Student: The target is a peptidoglycan-binding protein from an Alphaproteobacteria bacterium.

Target sequence: MRTDWDKAIEFVLKMEGEYTLDPDDPGGETMYGISKKAYPSINIKSLTIDEAKAIYLRDYWIPCNCDDLPTAFAVCVFDTAVNMGTGKAKRMLQMALDVEVDGIIGSETLSAASRAGRSRVRKYLALRLAEYARIMATNINLLKYSLNWSYRVLHLMDTVN

Starting minibinder sequence: MSKKERKIAKGVSEIRKLLKKLAEVLAKDVDDDDEDEDDSLRKEFKKALKKIKKRLKKILKALKKA

Modelled complex:
Amino acid sequence: MRTDWDKAIEFVLKMEGEYTLDPDDPGGETMYGISKKAYPSINIKSLTIDEAKAIYLRDYWIPCNCDDLPTAFAVCVFDTAVNMGTGKAKRMLQMALDVEVDGIIGSETLSAASRAGRSRVRKYLALRLAEYARIMATNINLLKYSLNWSYRVLHLMDTVN
Amino acid sequence: MSKKERKIAKGVSEIRKLLKKLAEVLAKDVDDDDEDEDDSLRKEFKKALKKIKKRLKKILKALKKA
């Protein structure tokens, strides 16, 4: 049986790939998207896929209440949290749902998410793209990632159809 | 501002406009049940993505040469 978690983590791992070391990336070496900068005590080269999944579950999926969200939002919010942080991912959900933006995924947010259709999921992804445009104005080194970010949104749309 | 810096700033401005265009495409208020309009939005998104790809490649090539 394939869970929402299985769908979301497969997407993230596909997008993040395996080991990389980009000297231009301030995060340093990464494995499965897990960076040395974010996890300085982890031996990145030896990080297993199961260890990476445990980190994503503990630090991204659970803090975003993704088990309680409809599938489309769970996948989008999780991937956005991996990319931009959990706080921004949660507030972006509340903005897409037109509810109070306090970063706390409580009953009001969950109820609104359960009623929302595909247009609200597209609004979430639109807010994500607008945020990329905003942060690029303050950090031009991010320019080179703009294509990857945009294709990732397209692939998210396909995944949560 | 140097010539290189001006070229970078112009490139950043162009890509930001394209990202905002992508956001606008996705934010269009269409019926959740209208599959034809949803397919149209997806095609429009892909067209804007191709523009980003072309312009980003030119900008990055110019920056590496500088």
């Amino acid at each position: 049986m394939r869970t929402d978690w299985d769908k979301a983590i497969e997407f993230v791992l596909k997008m993040e790939g395996e080991y990389t070391l980009d000297p231009d990336d301030p995060g340093g070496e990464t494995m499965y998207g897990i960076s040395k900068k974010a996890y300085p005590s982890i031996n990145i080269k030896s990080l297993t896929i199961d260890e990476a999944k445990a980190i994503y579950l503990r630090d991204y999926w659970i803090p975003c209440n993704c088990d309680d969200l409809p599938t489309a939002f769970a996948v989008c919010v999780f991937d956005t949290a991996v990319n931009m942080g959990t706080g921004k991912a949660k507030r972006m959900l509340q903005m897409a749902l037109d509810v109070e933006v306090d970063g706390i995924i409580g009953s009001e947010t969950l109820s609104a998410a359960s009623r929302a259709g595909r247009s609200r999921v597209r609004k979430y992804l639109a807010l994500r793209l607008a945020e990329y445009a905003r942060i690029m104005a303050t950090n031009i080194n991010l320019l080179k990632y703009s294509l990857n970010w945009s294709y990732r949104v397209l692939h998210l749309m396909d995944t949560v159809n | 501002m140097s010539k290189k810096e001006r070229k970078i700033a112009k490139g950043v401005s162009e890509i930001r406009k394209l990202l905002k265009k992508l956001a606008e495409v996705l934010a269009k208020d269409v019926d959740d049940d209208d599959e034809d309009e949803d397919d149209s939005l997806r095609k429009e998104f892909k067209k804007a993505l191709k523009k980003i790809k072309k312009r980003l490649k030119k900008i990055l090539k110019a920056l590496k040469k500088a």

All structures and binding effects here are computed predictions, not measurements.

True or false: the binder's p.Ile8Glu variant is predicted to outperform the starting design.

Tutor: True, by a large margin, and it becomes the best design so far. On the binder's first helix, Glu8 touches target Ile140 just as isoleucine does, while binder Phe45 gains contact with target Met157. A charged side chain may suit a partly exposed position, but the contacts don't explain so large a gain.

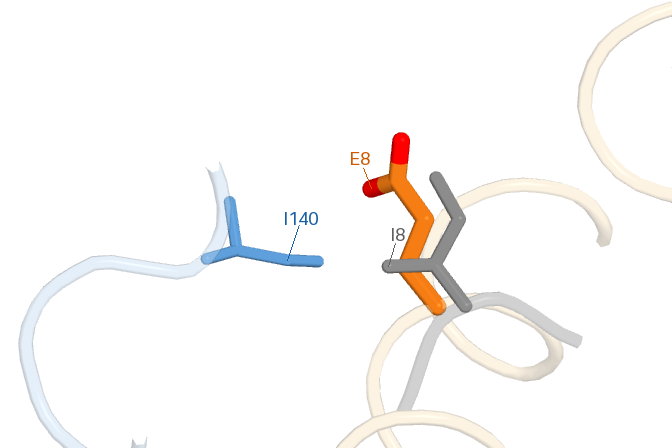
Substitution p.Ile8Glu beside target Ile140, with the old side chain gray, the new one orange and target residues blue. Each close-up shows one of several predicted models, with close polar atoms joined by dashes; the discussion ignores those that don't recur across predictions.

Student: Claim: adding p.Leu49His makes a better predicted binder. Agree or disagree?

Tutor: Disagree; it is predicted to bind worse, so Leu49 stays. This second-helix leucine rests against target Ser150, Tyr151 and Leu154. Histidine keeps those neighbours and adds hydrogen bonds to Ser150 and the Tyr151 backbone, but binder Leu22, Leu26 and Phe45 lose hydrophobic contacts. The new bonds may not repay the cost of burying a polar ring.

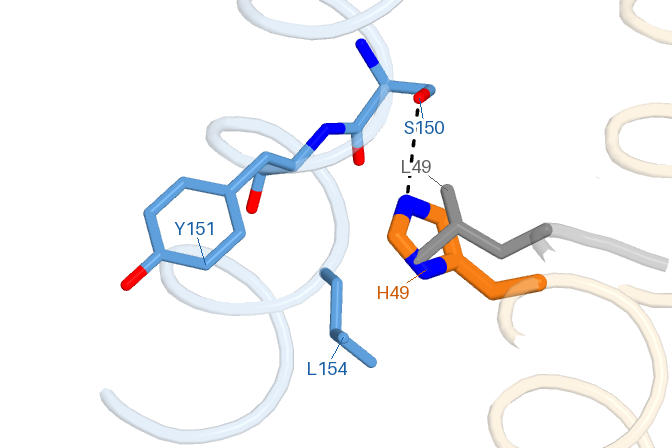
Substitution p.Leu49His with target Ser150, Tyr151 and Leu154.

Student: Would p.Leu56Thr strengthen the binder's modelled grip?

Tutor: No, the predicted grip weakens, and Leu56 stays. From the second helix, leucine nestles against target Leu143 and Leu147, whereas threonine only grazes target Leu143 and Ser146. It is probably too short and polar to cover this hydrophobic patch.

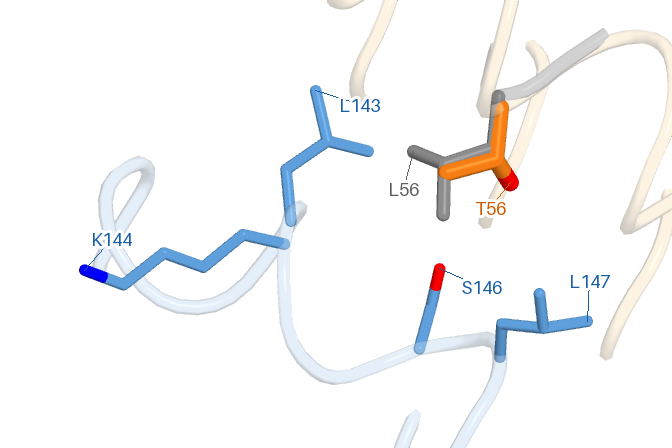
Substitution p.Leu56Thr near target Leu143, Ser146 and Leu147.

Student: Could you help me understand how p.Leu26Tyr affects recognition of the target?

Tutor: Predicted recognition looks essentially the same, so Leu26 remains. On the first helix, it contacts target Arg122, Leu125, Ala126 and Met157. Tyrosine also reaches target Val153, while binder Phe45 loses Met157. The ring seems to fit, but may merely trade one contact for another.

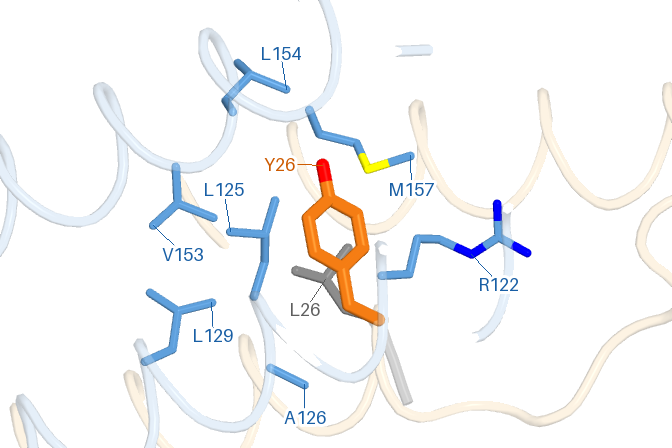
Substitution p.Leu26Tyr among target Arg122, Leu125, Ala126, Val153 and Met157.

Student: Summarise the binding consequence of p.Arg55Val.

Tutor: Reduced binding is predicted, and Arg55 is kept. Neither residue at this second-helix position touches the target consistently, so contacts don't explain the loss. Valine branches close to the backbone and favors helices less than arginine, which might unsettle the binder's fold.

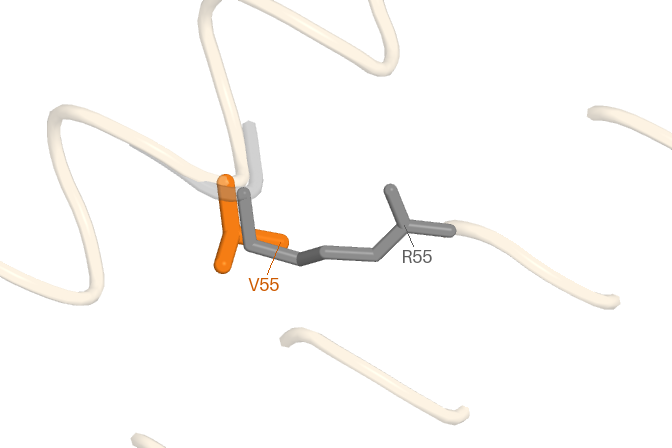
Substitution p.Arg55Val, with no target residue near enough to draw.

Student: True or false: p.Leu56Tyr is expected to outperform the best design so far.

Tutor: False, it is expected to underperform and is set aside. Tyrosine retains leucine's contacts with target Leu143 and Leu147, adds Lys144, and hydrogen-bonds to the backbone of Leu143 and Lys144. Since threonine also fares worse, this site seems to prefer a medium-sized, fully nonpolar side chain.

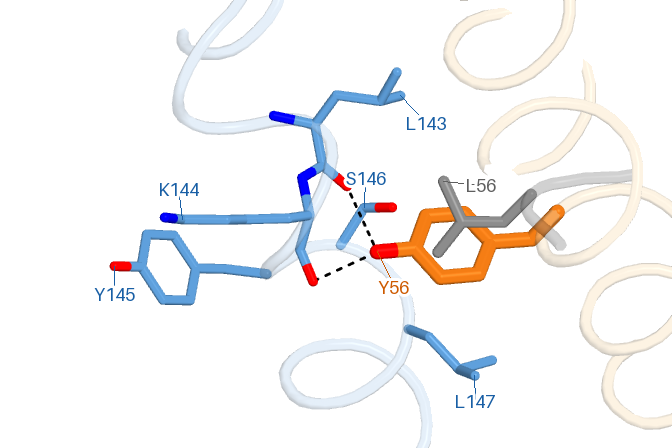
Substitution p.Leu56Tyr beside target Leu143, Lys144 and Leu147.

Student: Claim: the p.Ile52Leu design is a better predicted binder. Agree or disagree?

Tutor: Agree, it is predicted to bind better, and Leu52 joins Glu8 in the best design so far. Both isomers contact target Leu147 from the second helix. Binder Leu19 now reaches target Met136 and Ser146, while binder Leu22 loses target Leu129. Leucine's shape and greater liking for helices may help the binder settle into place.

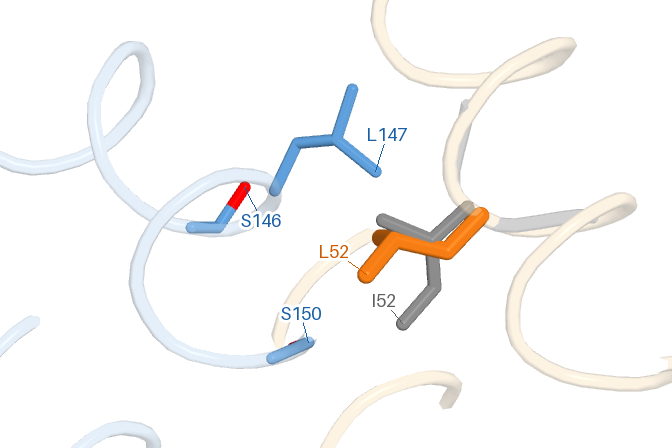
Substitution p.Ile52Leu with target Ser146, Leu147 and Ser150.

Student: Would p.Phe45Ala tighten that design's computed grip?

Tutor: No, predicted binding stays roughly where it is, and Phe45 is retained. Alanine on the second helix still touches target Leu154 but loses Leu129. Binder Leu22 and Ala23 pick up Leu129 instead, perhaps compensating for the missing ring. Binder Leu19 also loses target Met136 and Ser146, suggesting those contacts alone don't account for Leu52's benefit.

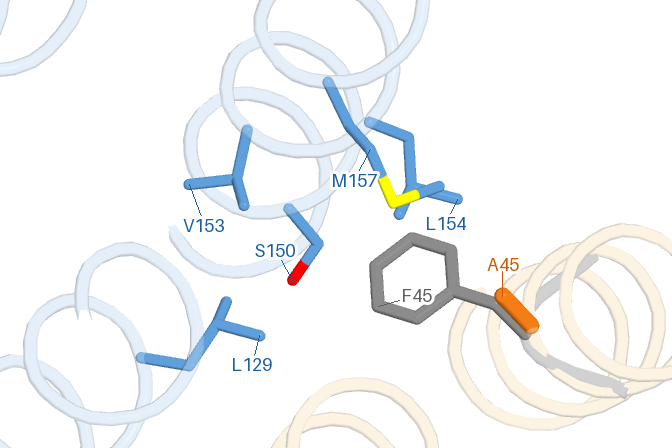
Substitution p.Phe45Ala near target Leu129, Val153 and Leu154.

Student: I wonder what p.Ala48Glu does to recognition.

Tutor: It looks essentially unchanged in the prediction, so Ala48 stays. Neither side chain makes lasting contact with the target, and this second-helix position probably leaves the added charge in water.

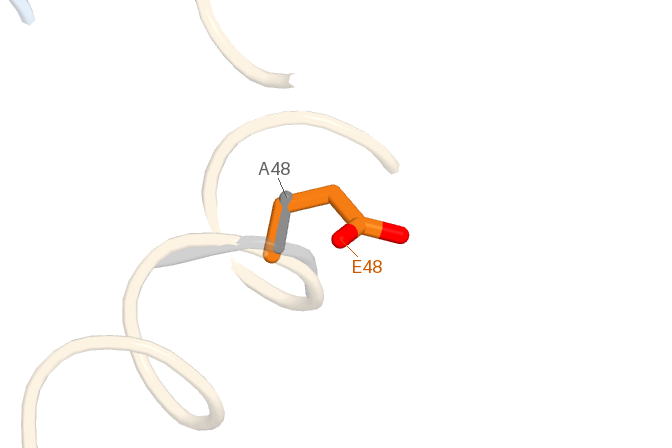
Substitution p.Ala48Glu, with no target residue close enough to show.

Student: Sum up what p.Lys20Met means for binding.

Tutor: Predicted binding is about the same, and Lys20 stays. Lysine on the first helix touches target Ala133, and methionine adds target Ala130. Meanwhile, binder Arg16 loses its hydrogen bond to the Ala133 backbone and its contact with target Met136, which may offset the extra nonpolar contact.

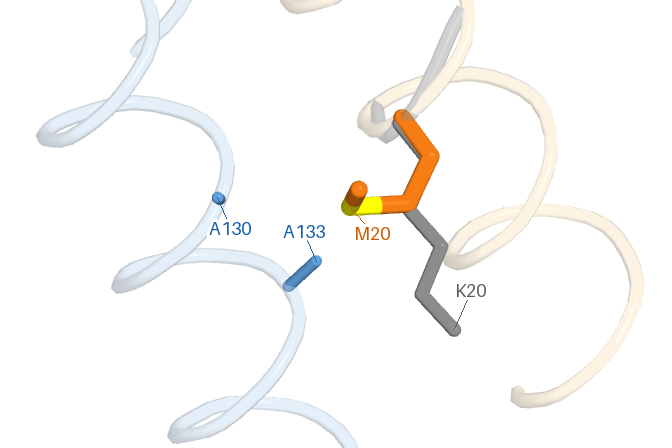
Substitution p.Lys20Met beside target Ala130 and Ala133.

Student: True or false: p.Ala9Val would beat the best design so far in predicted binding.

Tutor: False, the two are predicted to tie, so Ala9 remains. This first-helix alanine has no stable target contact, and valine just brushes target Ile140, probably burying too little surface to matter.

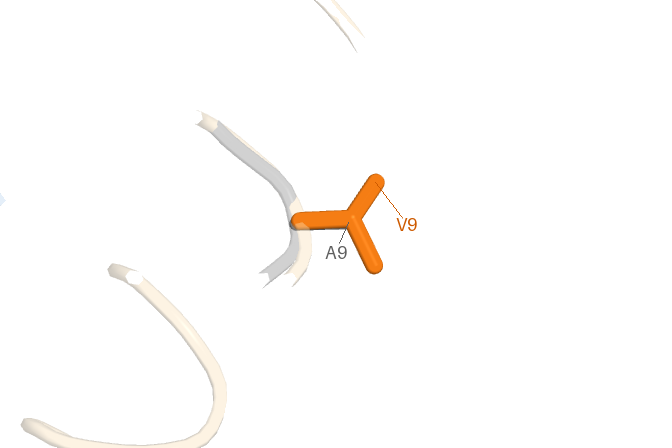
Substitution p.Ala9Val, with no target residue within drawing range.

Student: Claim: p.Leu26Ile improves computed binding. Agree or disagree?

Tutor: Disagree; computed binding is about equal, and Leu26 stays. Isoleucine keeps leucine's target neighbours, and its backbone hydrogen-bonds to target Arg122. That arginine also switches its salt bridge from binder Asp38 to binder Asp32. Together with the tyrosine design, this suggests that position 26 accepts several bulky, largely hydrophobic shapes.

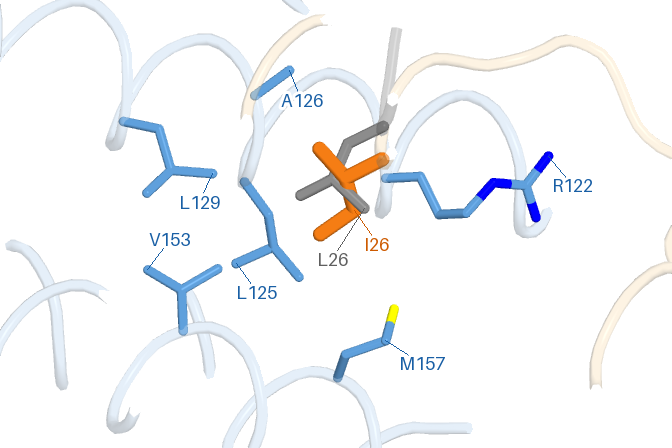
Substitution p.Leu26Ile among target Arg122, Leu125, Ala126 and Met157.

Student: Would p.Ala23Trp strengthen the modelled hold on the target?

Tutor: No, it weakens the predicted hold, so Ala23 is kept. Alanine on the first helix sits against target Ala126, and tryptophan spreads onto Leu129, Ala130 and Ala133 as well. Binder Arg16 loses its contact with Ala133, including the hydrogen bond. The large ring may crowd a place where binder and target helices approach closely.

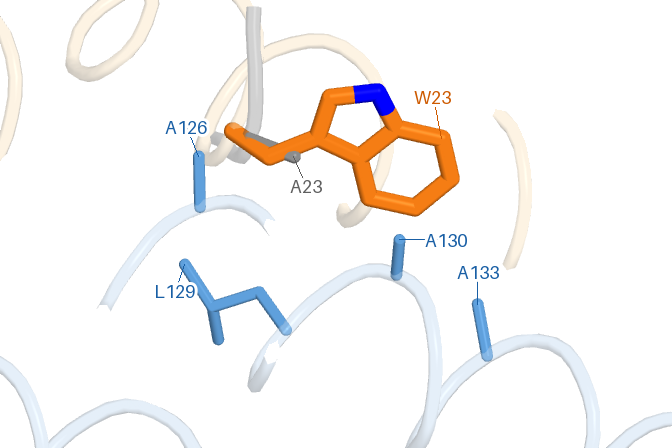
Substitution p.Ala23Trp with target Ala126, Leu129, Ala130 and Ala133.

Student: Help me understand the effect of p.Lys53Glu on recognition.

Tutor: Modelled recognition is much the same, and Lys53 remains. Both residues lean on target Leu147 from the second helix. Glutamate adds a hydrogen bond to target Tyr151, while binder Leu52 loses Leu147. These changes may cancel, and the sign of the charge seems unimportant here.

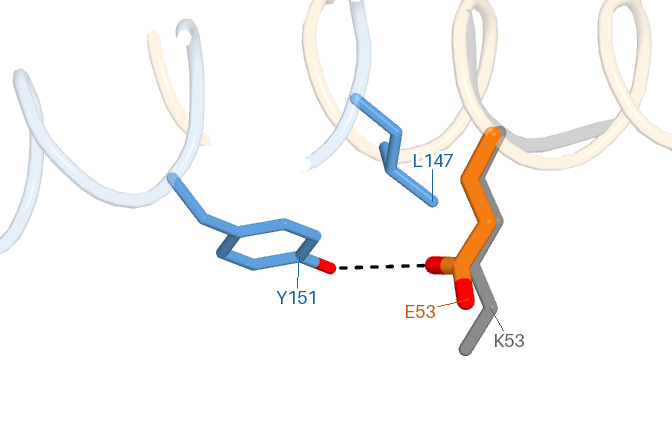
Substitution p.Lys53Glu beside target Leu147 and Tyr151.

Student: Summarise the binding consequence of p.Leu19Trp.

Tutor: Greatly reduced binding is predicted, so Leu19 stays. This first-helix leucine fits among target Tyr132, Ala133, Met136 and Ser146. Tryptophan adds target Leu129 and Ser150, with a hydrogen bond to the Leu129 backbone. However, binder Val12 and Ile15 lose Met136, and binder Arg16 loses its hydrogen bond to Ala133. The ring probably acts as a wedge, gaining contacts at its neighbours' expense.

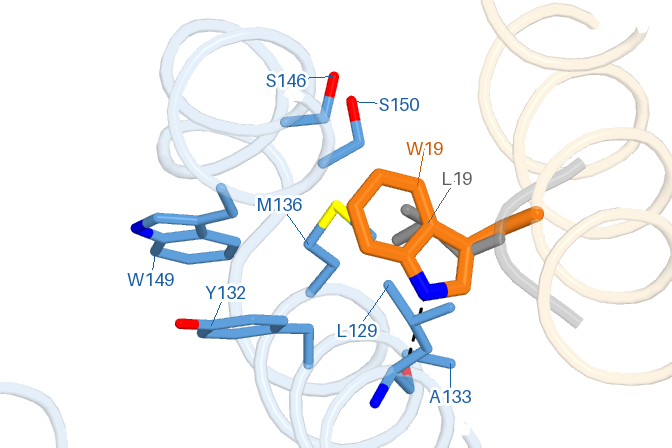
Substitution p.Leu19Trp among target Leu129, Tyr132, Ala133, Met136, Ser146 and Ser150.

Student: True or false: p.Leu52Met is predicted to outperform the best design so far.

Tutor: False, the prediction is a tie, and Leu52 is kept. Methionine touches target Ser146 in place of Leu147, while binder Leu19 loses Ser146. Leucine and methionine both lack isoleucine's branch next to the backbone, which may matter more than which target residue they reach.

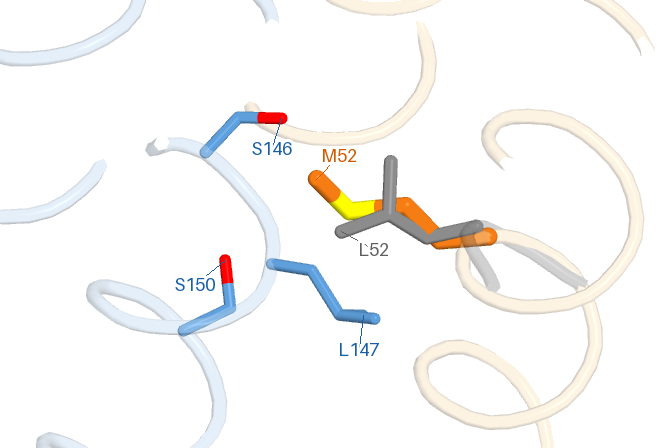
Substitution p.Leu52Met with target Ser146, Leu147 and Ser150.

Student: Claim: the p.Leu49Val design is expected to bind better. Agree or disagree?

Tutor: Disagree; expected binding is about equal, so Leu49 stays. Valine keeps target Ser150 and Tyr151 but gives up Leu154, while binder Leu22 regains target Leu129. Given the histidine result, the site seems to tolerate a smaller nonpolar group more readily than a polar ring.

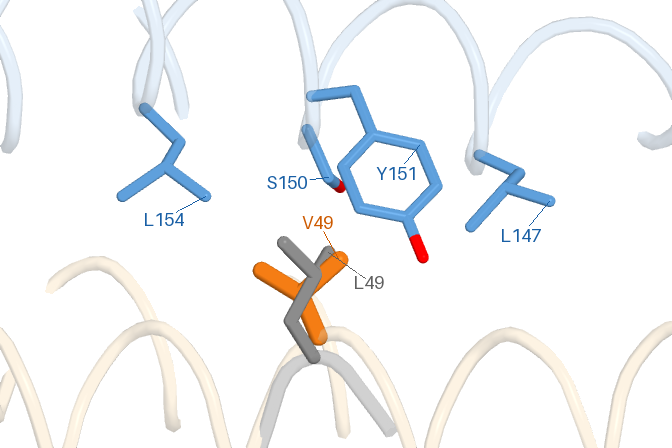
Substitution p.Leu49Val near target Ser150, Tyr151 and Leu154.

Student: Would p.Lys20Arg strengthen the predicted grip?

Tutor: No, predicted binding stays roughly level, and Lys20 remains. Arginine preserves the charge but only skims target Ala133, which lysine rests against. With methionine also neutral, this position probably contributes little.

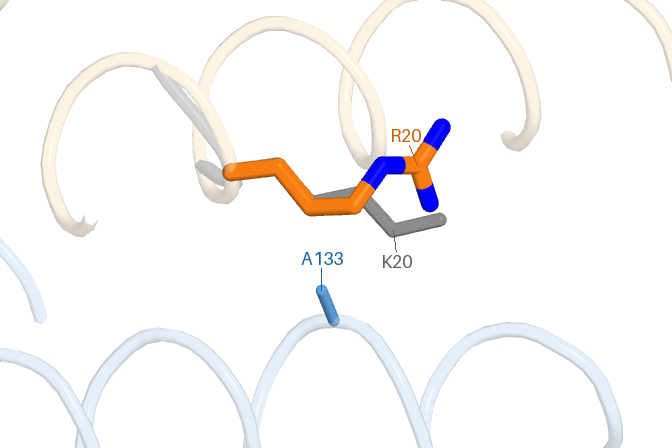
Substitution p.Lys20Arg beside target Ala133.

Student: Which design comes out best overall?

Tutor: The one carrying p.Ile8Glu and p.Ile52Leu. It is predicted to bind far better than the starting design, and its interface is modelled with confidence.

Final sequence: MSKKERKEAKGVSEIRKLLKKLAEVLAKDVDDDDEDEDDSLRKEFKKALKKLKKRLKKILKALKKA

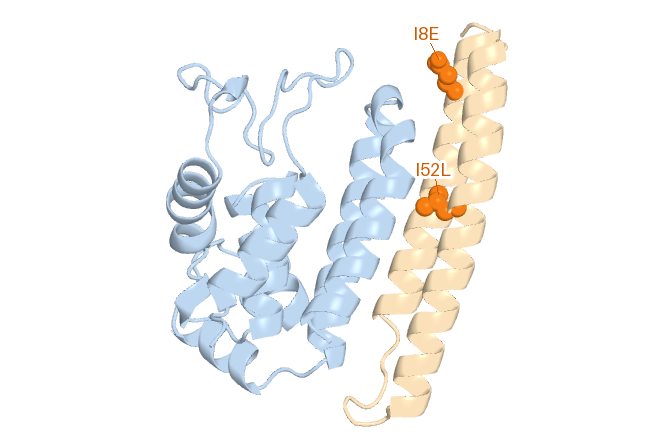
The final complex, with the target pale blue, the binder pale orange, and the side chains from p.Ile8Glu and p.Ile52Leu as orange spheres.

Student: What does this target want from a binder?

Tutor: The predictions favor two helices laying mostly nonpolar side chains along the target's helices. On the binder's first helix, Val12, Ile15 and Leu19 gather around target Met136, while Ala23 and Leu26 meet target Ala126. On the second, Leu49, Leu52 and Leu56 cover the target's surface from Leu143 to Leu154. Binder Arg16 and Asp32 supply hydrogen bonds, and binder Asp38 and Arg42 form salt bridges with target Arg122 and Asp158, respectively, though no substitution tests these polar contacts directly.

In the binder, the predictions favor glutamate over isoleucine at 8, leucine or methionine at 52, leucine at 19 and 56, a small residue at 23, and leucine or valine at 49. Arginine is preferred to valine at 55, even without steady target contact. Positions 9, 20, 26, 45, 48 and 53 tolerate the alternatives tried.

The substitutions to avoid are tryptophan at 23 and especially at 19, histidine at 49, and threonine or tyrosine at 56. Each of those rings adds contacts yet lowers predicted binding, so this target appears to reward a side chain that fits its space over one that simply touches more.